Biochemist: A proline lies within a helix of our target, the bacterial molybdopterin synthase catalytic subunit, with charged and greasy side chains nearby. The binder is a nanobody, and numbering runs sequentially along each chain.

Target: MTDLNALVAKIKKETDPDKVGMIVCHNGVVRGTTRAGEKAEFLEIDADWNAWREIIAEMRQAPGISAVEAHLFTGRRQVGDDVMLVAVAGDIRENVFPVFETTVNRLKKEAVRKKEGLSPVR

Starting nanobody: QVQLVEYGGGSVQAGGYLRLSCVASGSLFPLMTMGWYRQAPGKERELVASIDYRGKTDYADSVKGRFTISRDNAKNTVYLQMNSLKPEDTAVYYCAARWNPLKPPDYWGQGTQVTVSS

Structural biologist: That proline is the target's P98. Every structure and outcome here is computed, not measured. The starting nanobody has no reliable pose, and each step is compared with the working design, the best so far.

Biochemist: Is L28→N + Y53→F expected to enhance or reduce affinity?

Structural biologist: Expected to reduce it. CDR1 gains an amide and CDR2 loses a hydroxyl, but neither version docks convincingly, so contacts offer no explanation.

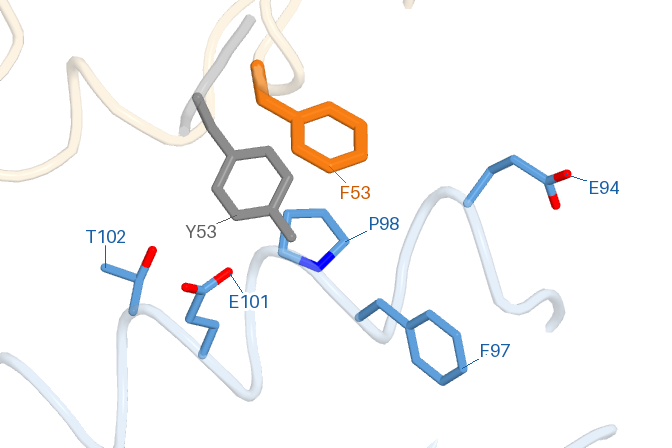
Y53→F near target F97, P98 and E101, with the old side chain gray, the new orange and target residues blue. Dashes in these pictures mark polar contacts in a single prediction; the text counts only contacts that most of the models share.

Biochemist: Would you label S27→N + L102→R a gain, a loss or neutral?

Structural biologist: A predicted loss. CDR1 takes a larger polar group and CDR3 a positive charge, with the pose still unresolved.

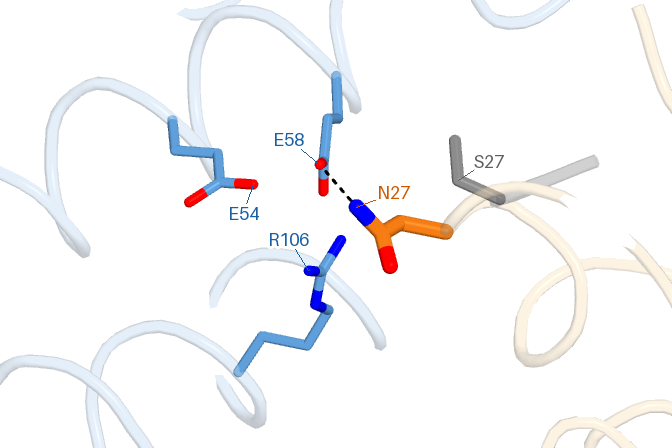
S27→N near target E54, E58 and R106.

Biochemist: What would you expect Y53→F + W99→M to do to binding?

Structural biologist: I'd expect them to weaken it. Removing a CDR2 hydroxyl and a CDR3 ring yields no interface we can trust.

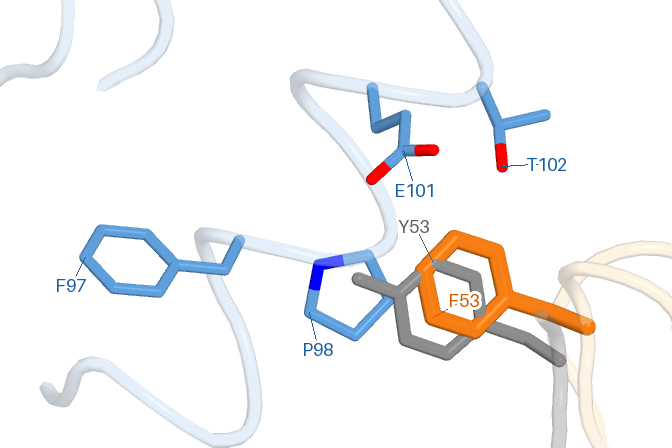
Y53→F near target F97, P98 and E101.

Biochemist: Does L31→G + N100→E bind less well than the working design?

Structural biologist: Yes, less well in the model. Glycine may loosen CDR1, and glutamate adds charge to CDR3, but the placement remains uncertain. We keep the starting sequence.

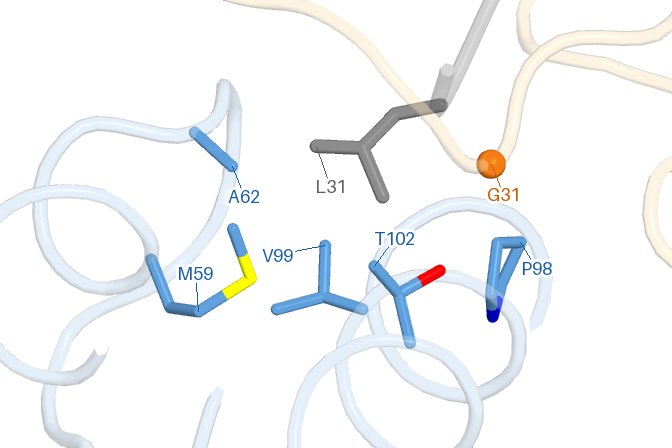
L31→G near target P98, V99 and T102.

Biochemist: Is P101→S + L102→S predicted to be the better binder?

Structural biologist: Yes, far better, and a credible pose appears. In CDR3, S101 hydrogen-bonds to target N95, while S102 has no lasting contact. Serine offers hydrogen-bond donors that proline lacks and may let the loop reshape, though the two mutations share the credit. This becomes the working design.

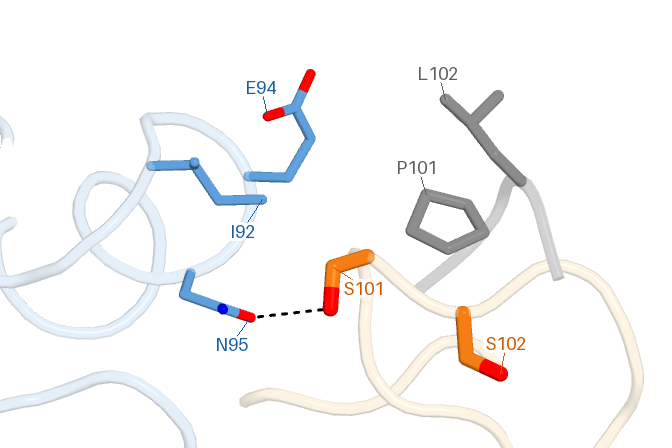
P101→S + L102→S near target I92, E94 and N95, with the old binder laid onto the new pose.

Biochemist: Should P30→E + N100→P raise or lower affinity?

Structural biologist: Expected to raise it. In CDR1, P30 had no stable contact, whereas E30 lies against target T102 and R106 and forms a salt bridge with the arginine. In CDR3, P100 gives up the asparagine's hydrogen bond to the target's E94 backbone but stays against P98. Binder L28 also reaches target E58. The charge pair plausibly outweighs the lost bond, and both mutations carry forward.

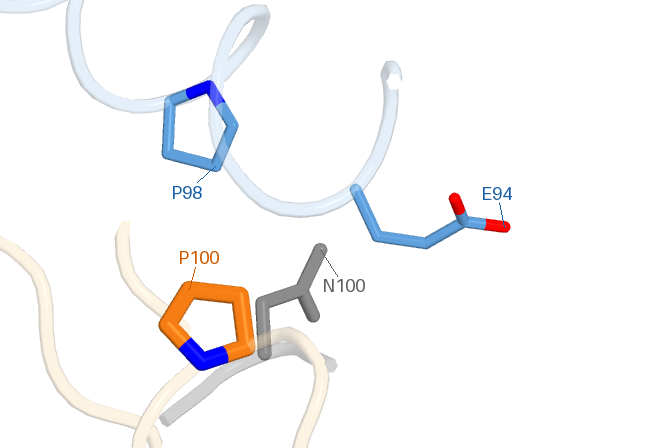
N100→P near target E94 and P98.

Biochemist: Gain, loss or neutral for Y53→F + W99→V?

Structural biologist: A large predicted loss. F53 still rests on target P98 and E101 but cannot make tyrosine's hydrogen bond to E101. V99 still meets the target's loop residue P63, with much less surface than tryptophan offers. Either could matter.

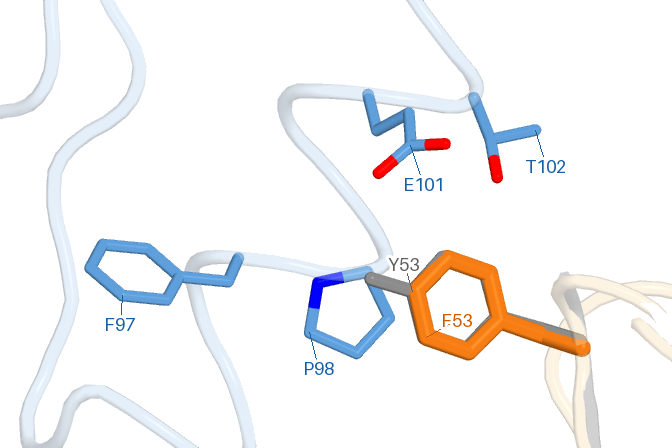
Y53→F near target P98, E101 and T102.

Biochemist: What might L31→P + S101→A do to binding?

Structural biologist: Weaken it, by prediction. L31 covers target P98, V99 and T102, and proline loses V99. Alanine drops the bond to N95, only grazing it and target I92 and E94. Binder Y53 and W99 pick up target F97 and A62, respectively, but L28 leaves E58 and A62, and Y53 loses its E101 bond. Both loops seem less well anchored.

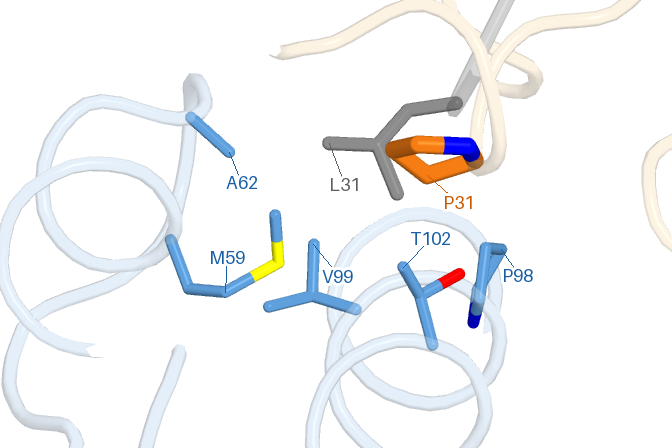
L31→P near target P98, V99 and T102.

Biochemist: Does S27→H + R54→S bind less well?

Structural biologist: No, about as well in the model. S27 only brushed target E58, and histidine makes no consistent contact. In CDR2, serine forfeits R54's salt bridge to target E101, which suggests that bridge is dispensable. The working design stays.

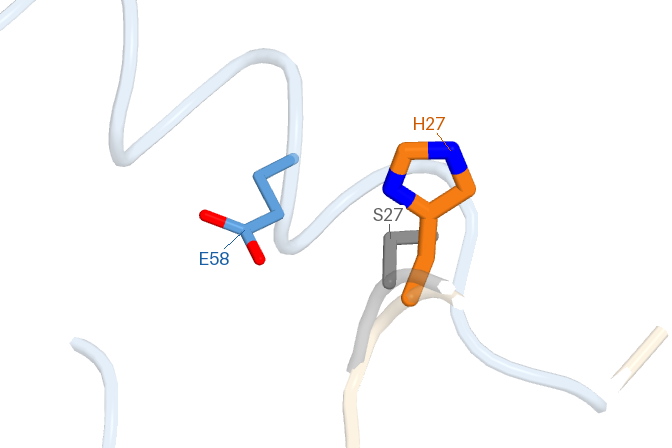
S27→H near target E58.

Biochemist: Is S27→Y + Y53→N predicted to bind better?

Structural biologist: No, far worse. Y27 reaches target Q61, but N53 scarcely meets P98 and loses E101 altogether. Aromatic rings sit well against proline, so losing that ring is the likelier cause.

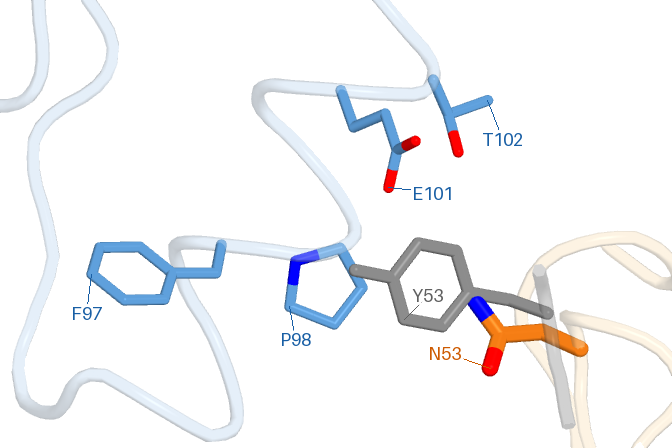
Y53→N near target F97, P98 and E101.

Biochemist: Would L31→Y + S101→R enhance or reduce affinity?

Structural biologist: A sharp reduction is expected, and the pose is no longer dependable. Leucine fitted against target P98, V99 and T102, and serine bonded to N95. Both replacements are bulkier, so crowding is possible.

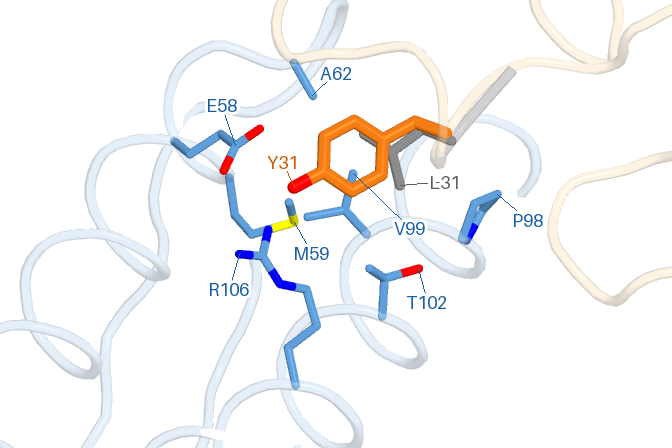
L31→Y near target P98, V99 and T102, with the variant laid onto the earlier design's pose.

Biochemist: How would you label Y53→F + R54→Q?

Structural biologist: A predicted loss. Both still touch target E101, but F53 lacks the hydrogen bond and Q54 turns the salt bridge into a neutral hydrogen bond. Since serine at 54 was tolerated, I suspect the missing hydroxyl.

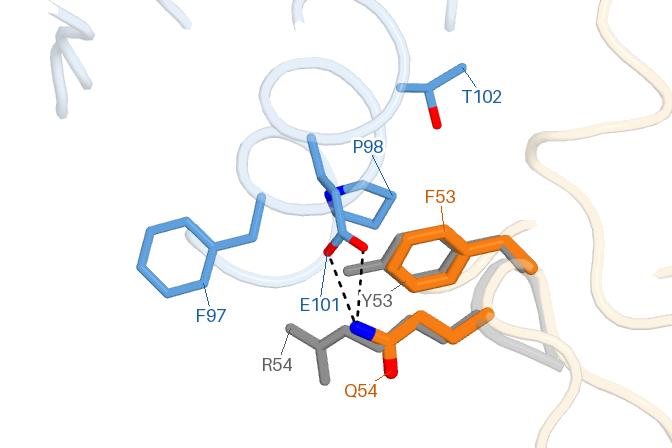
Y53→F + R54→Q near target P98, E101 and T102.

Biochemist: What do you expect from E30→Y + S101→H?

Structural biologist: Much weaker predicted binding. Y30 keeps target T102 and R106, adds M59, and hydrogen-bonds to E58 and R106, yet the salt bridge is gone. H101 leans on N95 without serine's hydrogen bond. The extra contacts apparently cannot replace those two interactions.

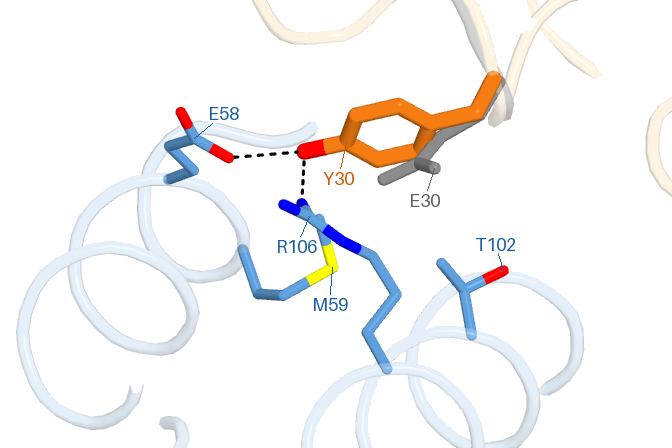
E30→Y near target E58, M59, T102 and R106.

Biochemist: Does M32→Y + P104→E bind less well?

Structural biologist: No, the model has it about level. Neither position, in CDR1 and CDR3 respectively, engages the target before or after. Binder W99 gains contact with target A62 and a hydrogen bond to N95, without evident benefit. We keep the working design.

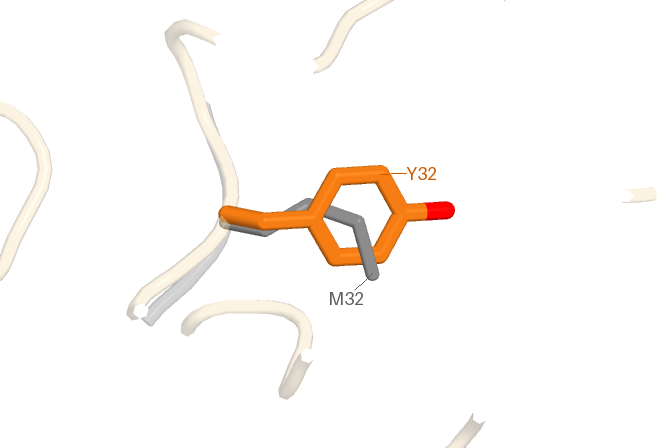
M32→Y, with no target residue close enough to be drawn.

Biochemist: Is L28→M + Y53→F predicted to be the better binder?

Structural biologist: No, predicted worse. Like leucine, M28 lies along target E58, Q61 and A62, and it adds a backbone hydrogen bond to E58. F53 again loses the E101 bond, a recurring suspect, although Y53→F never appears alone.

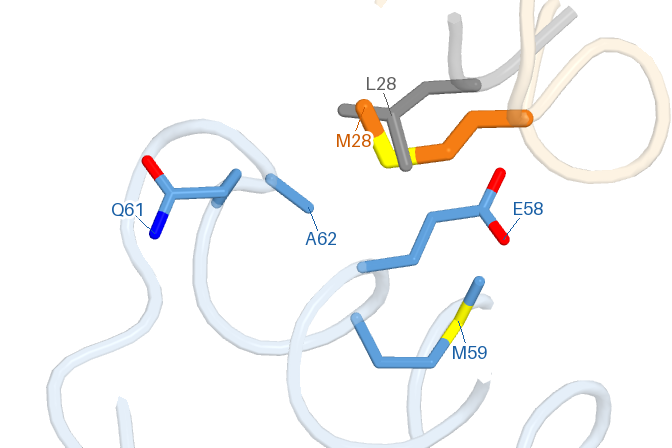
L28→M near target E58, Q61 and A62.

Biochemist: Is E30→D + R54→H expected to enhance or reduce affinity?

Structural biologist: Expected to reduce it. Aspartate keeps the charge but is one carbon shorter, so it only skims target T102 and R106 and loses the salt bridge. H54 swaps its own bridge to target E101 for a hydrogen bond. Reach at 30 is probably the larger problem.

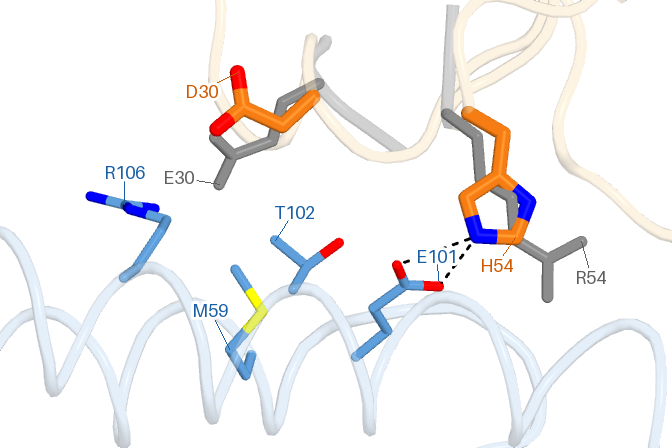
E30→D + R54→H near target E101, T102 and R106.

Biochemist: Gain, loss or neutral for Y53→F + R54→F?

Structural biologist: A large predicted loss. Both rings touch target P98, and neither can bond to E101. Binder P100 shifts from P98 to E94, L28 leaves A62, and S27 gains a hydrogen bond to E58. The added ring may disturb the fit while leaving the target's glutamate without either partner.

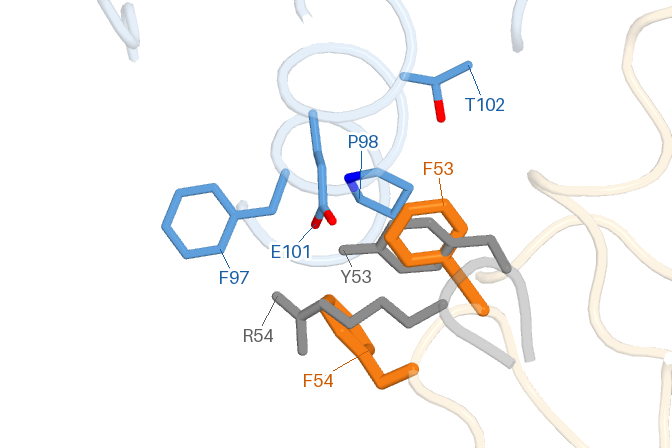
Y53→F + R54→F near target F97, P98 and E101.

Biochemist: What would L31→I + K56→I do to binding?

Structural biologist: Strengthen it, the model predicts. I31 covers the same target P98, V99 and T102 as leucine, and position 56 in CDR2 has no persistent contact either way. Binder L28 gains target M59, while Y53 loses its E101 hydrogen bond, so that bond cannot be essential. Isoleucine's branching may seat CDR1 better, but the contacts don't settle which mutation helps. Both carry forward.

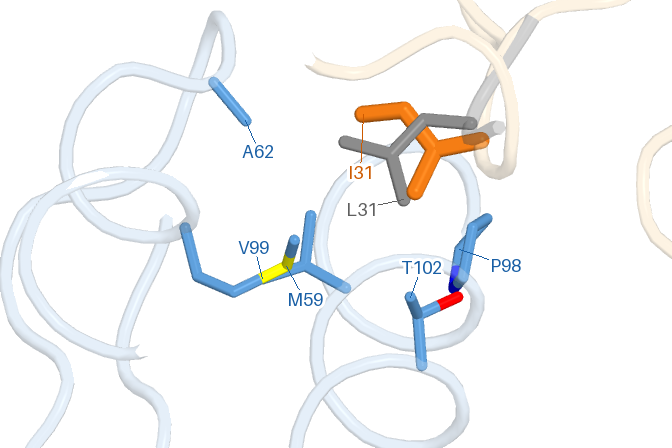
L31→I near target P98, V99 and T102.

Biochemist: Which design comes out best overall?

Structural biologist: That last one, carrying P30→E + L31→I + K56→I + N100→P + P101→S + L102→S. It is predicted to bind far better than the start, with moderate confidence in its interface.

Final nanobody: QVQLVEYGGGSVQAGGYLRLSCVASGSLFEIMTMGWYRQAPGKERELVASIDYRGITDYADSVKGRFTISRDNAKNTVYLQMNSLKPEDTAVYYCAARWPSSKPPDYWGQGTQVTVSS

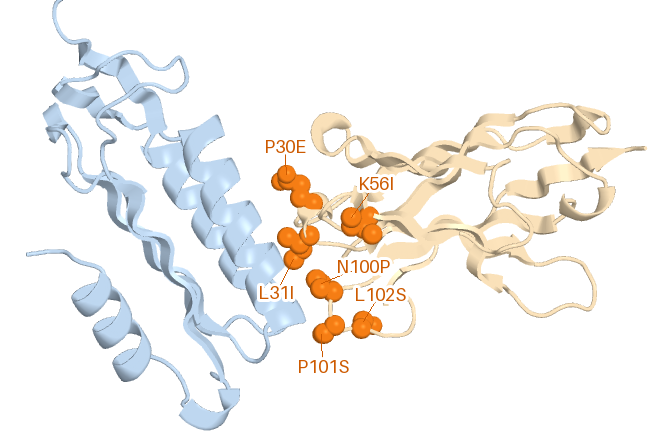
The whole final complex, with the target pale blue, the binder pale orange and side chains that differ from the start as orange spheres.

Biochemist: So what does this target want from a binder?

Structural biologist: The predictions favor covering its P98 with binder I31, Y53 and P100: a branched aliphatic side chain, an aromatic ring and a compact proline. Around that core, they favor a glutamate at binder 30, long enough to pair with target R106, and a small serine at 101, bonding to target N95 through both side chain and backbone. Binder L28 adds hydrophobic contact along target E58, M59 and A62, with a backbone bond to E58. S27 also meets E58, and W99 rests on target P63.

They disfavor bulky residues at binder 101, proline or tyrosine at 31, and losing the long acid at 30. Every variant replacing Y53 also fares worse, though its hydrogen bond alone may not explain that. Binder 32 and 104 look tolerant, and 54 can do without its charge. Since all mutations come in pairs, these preferences for single positions remain inferences.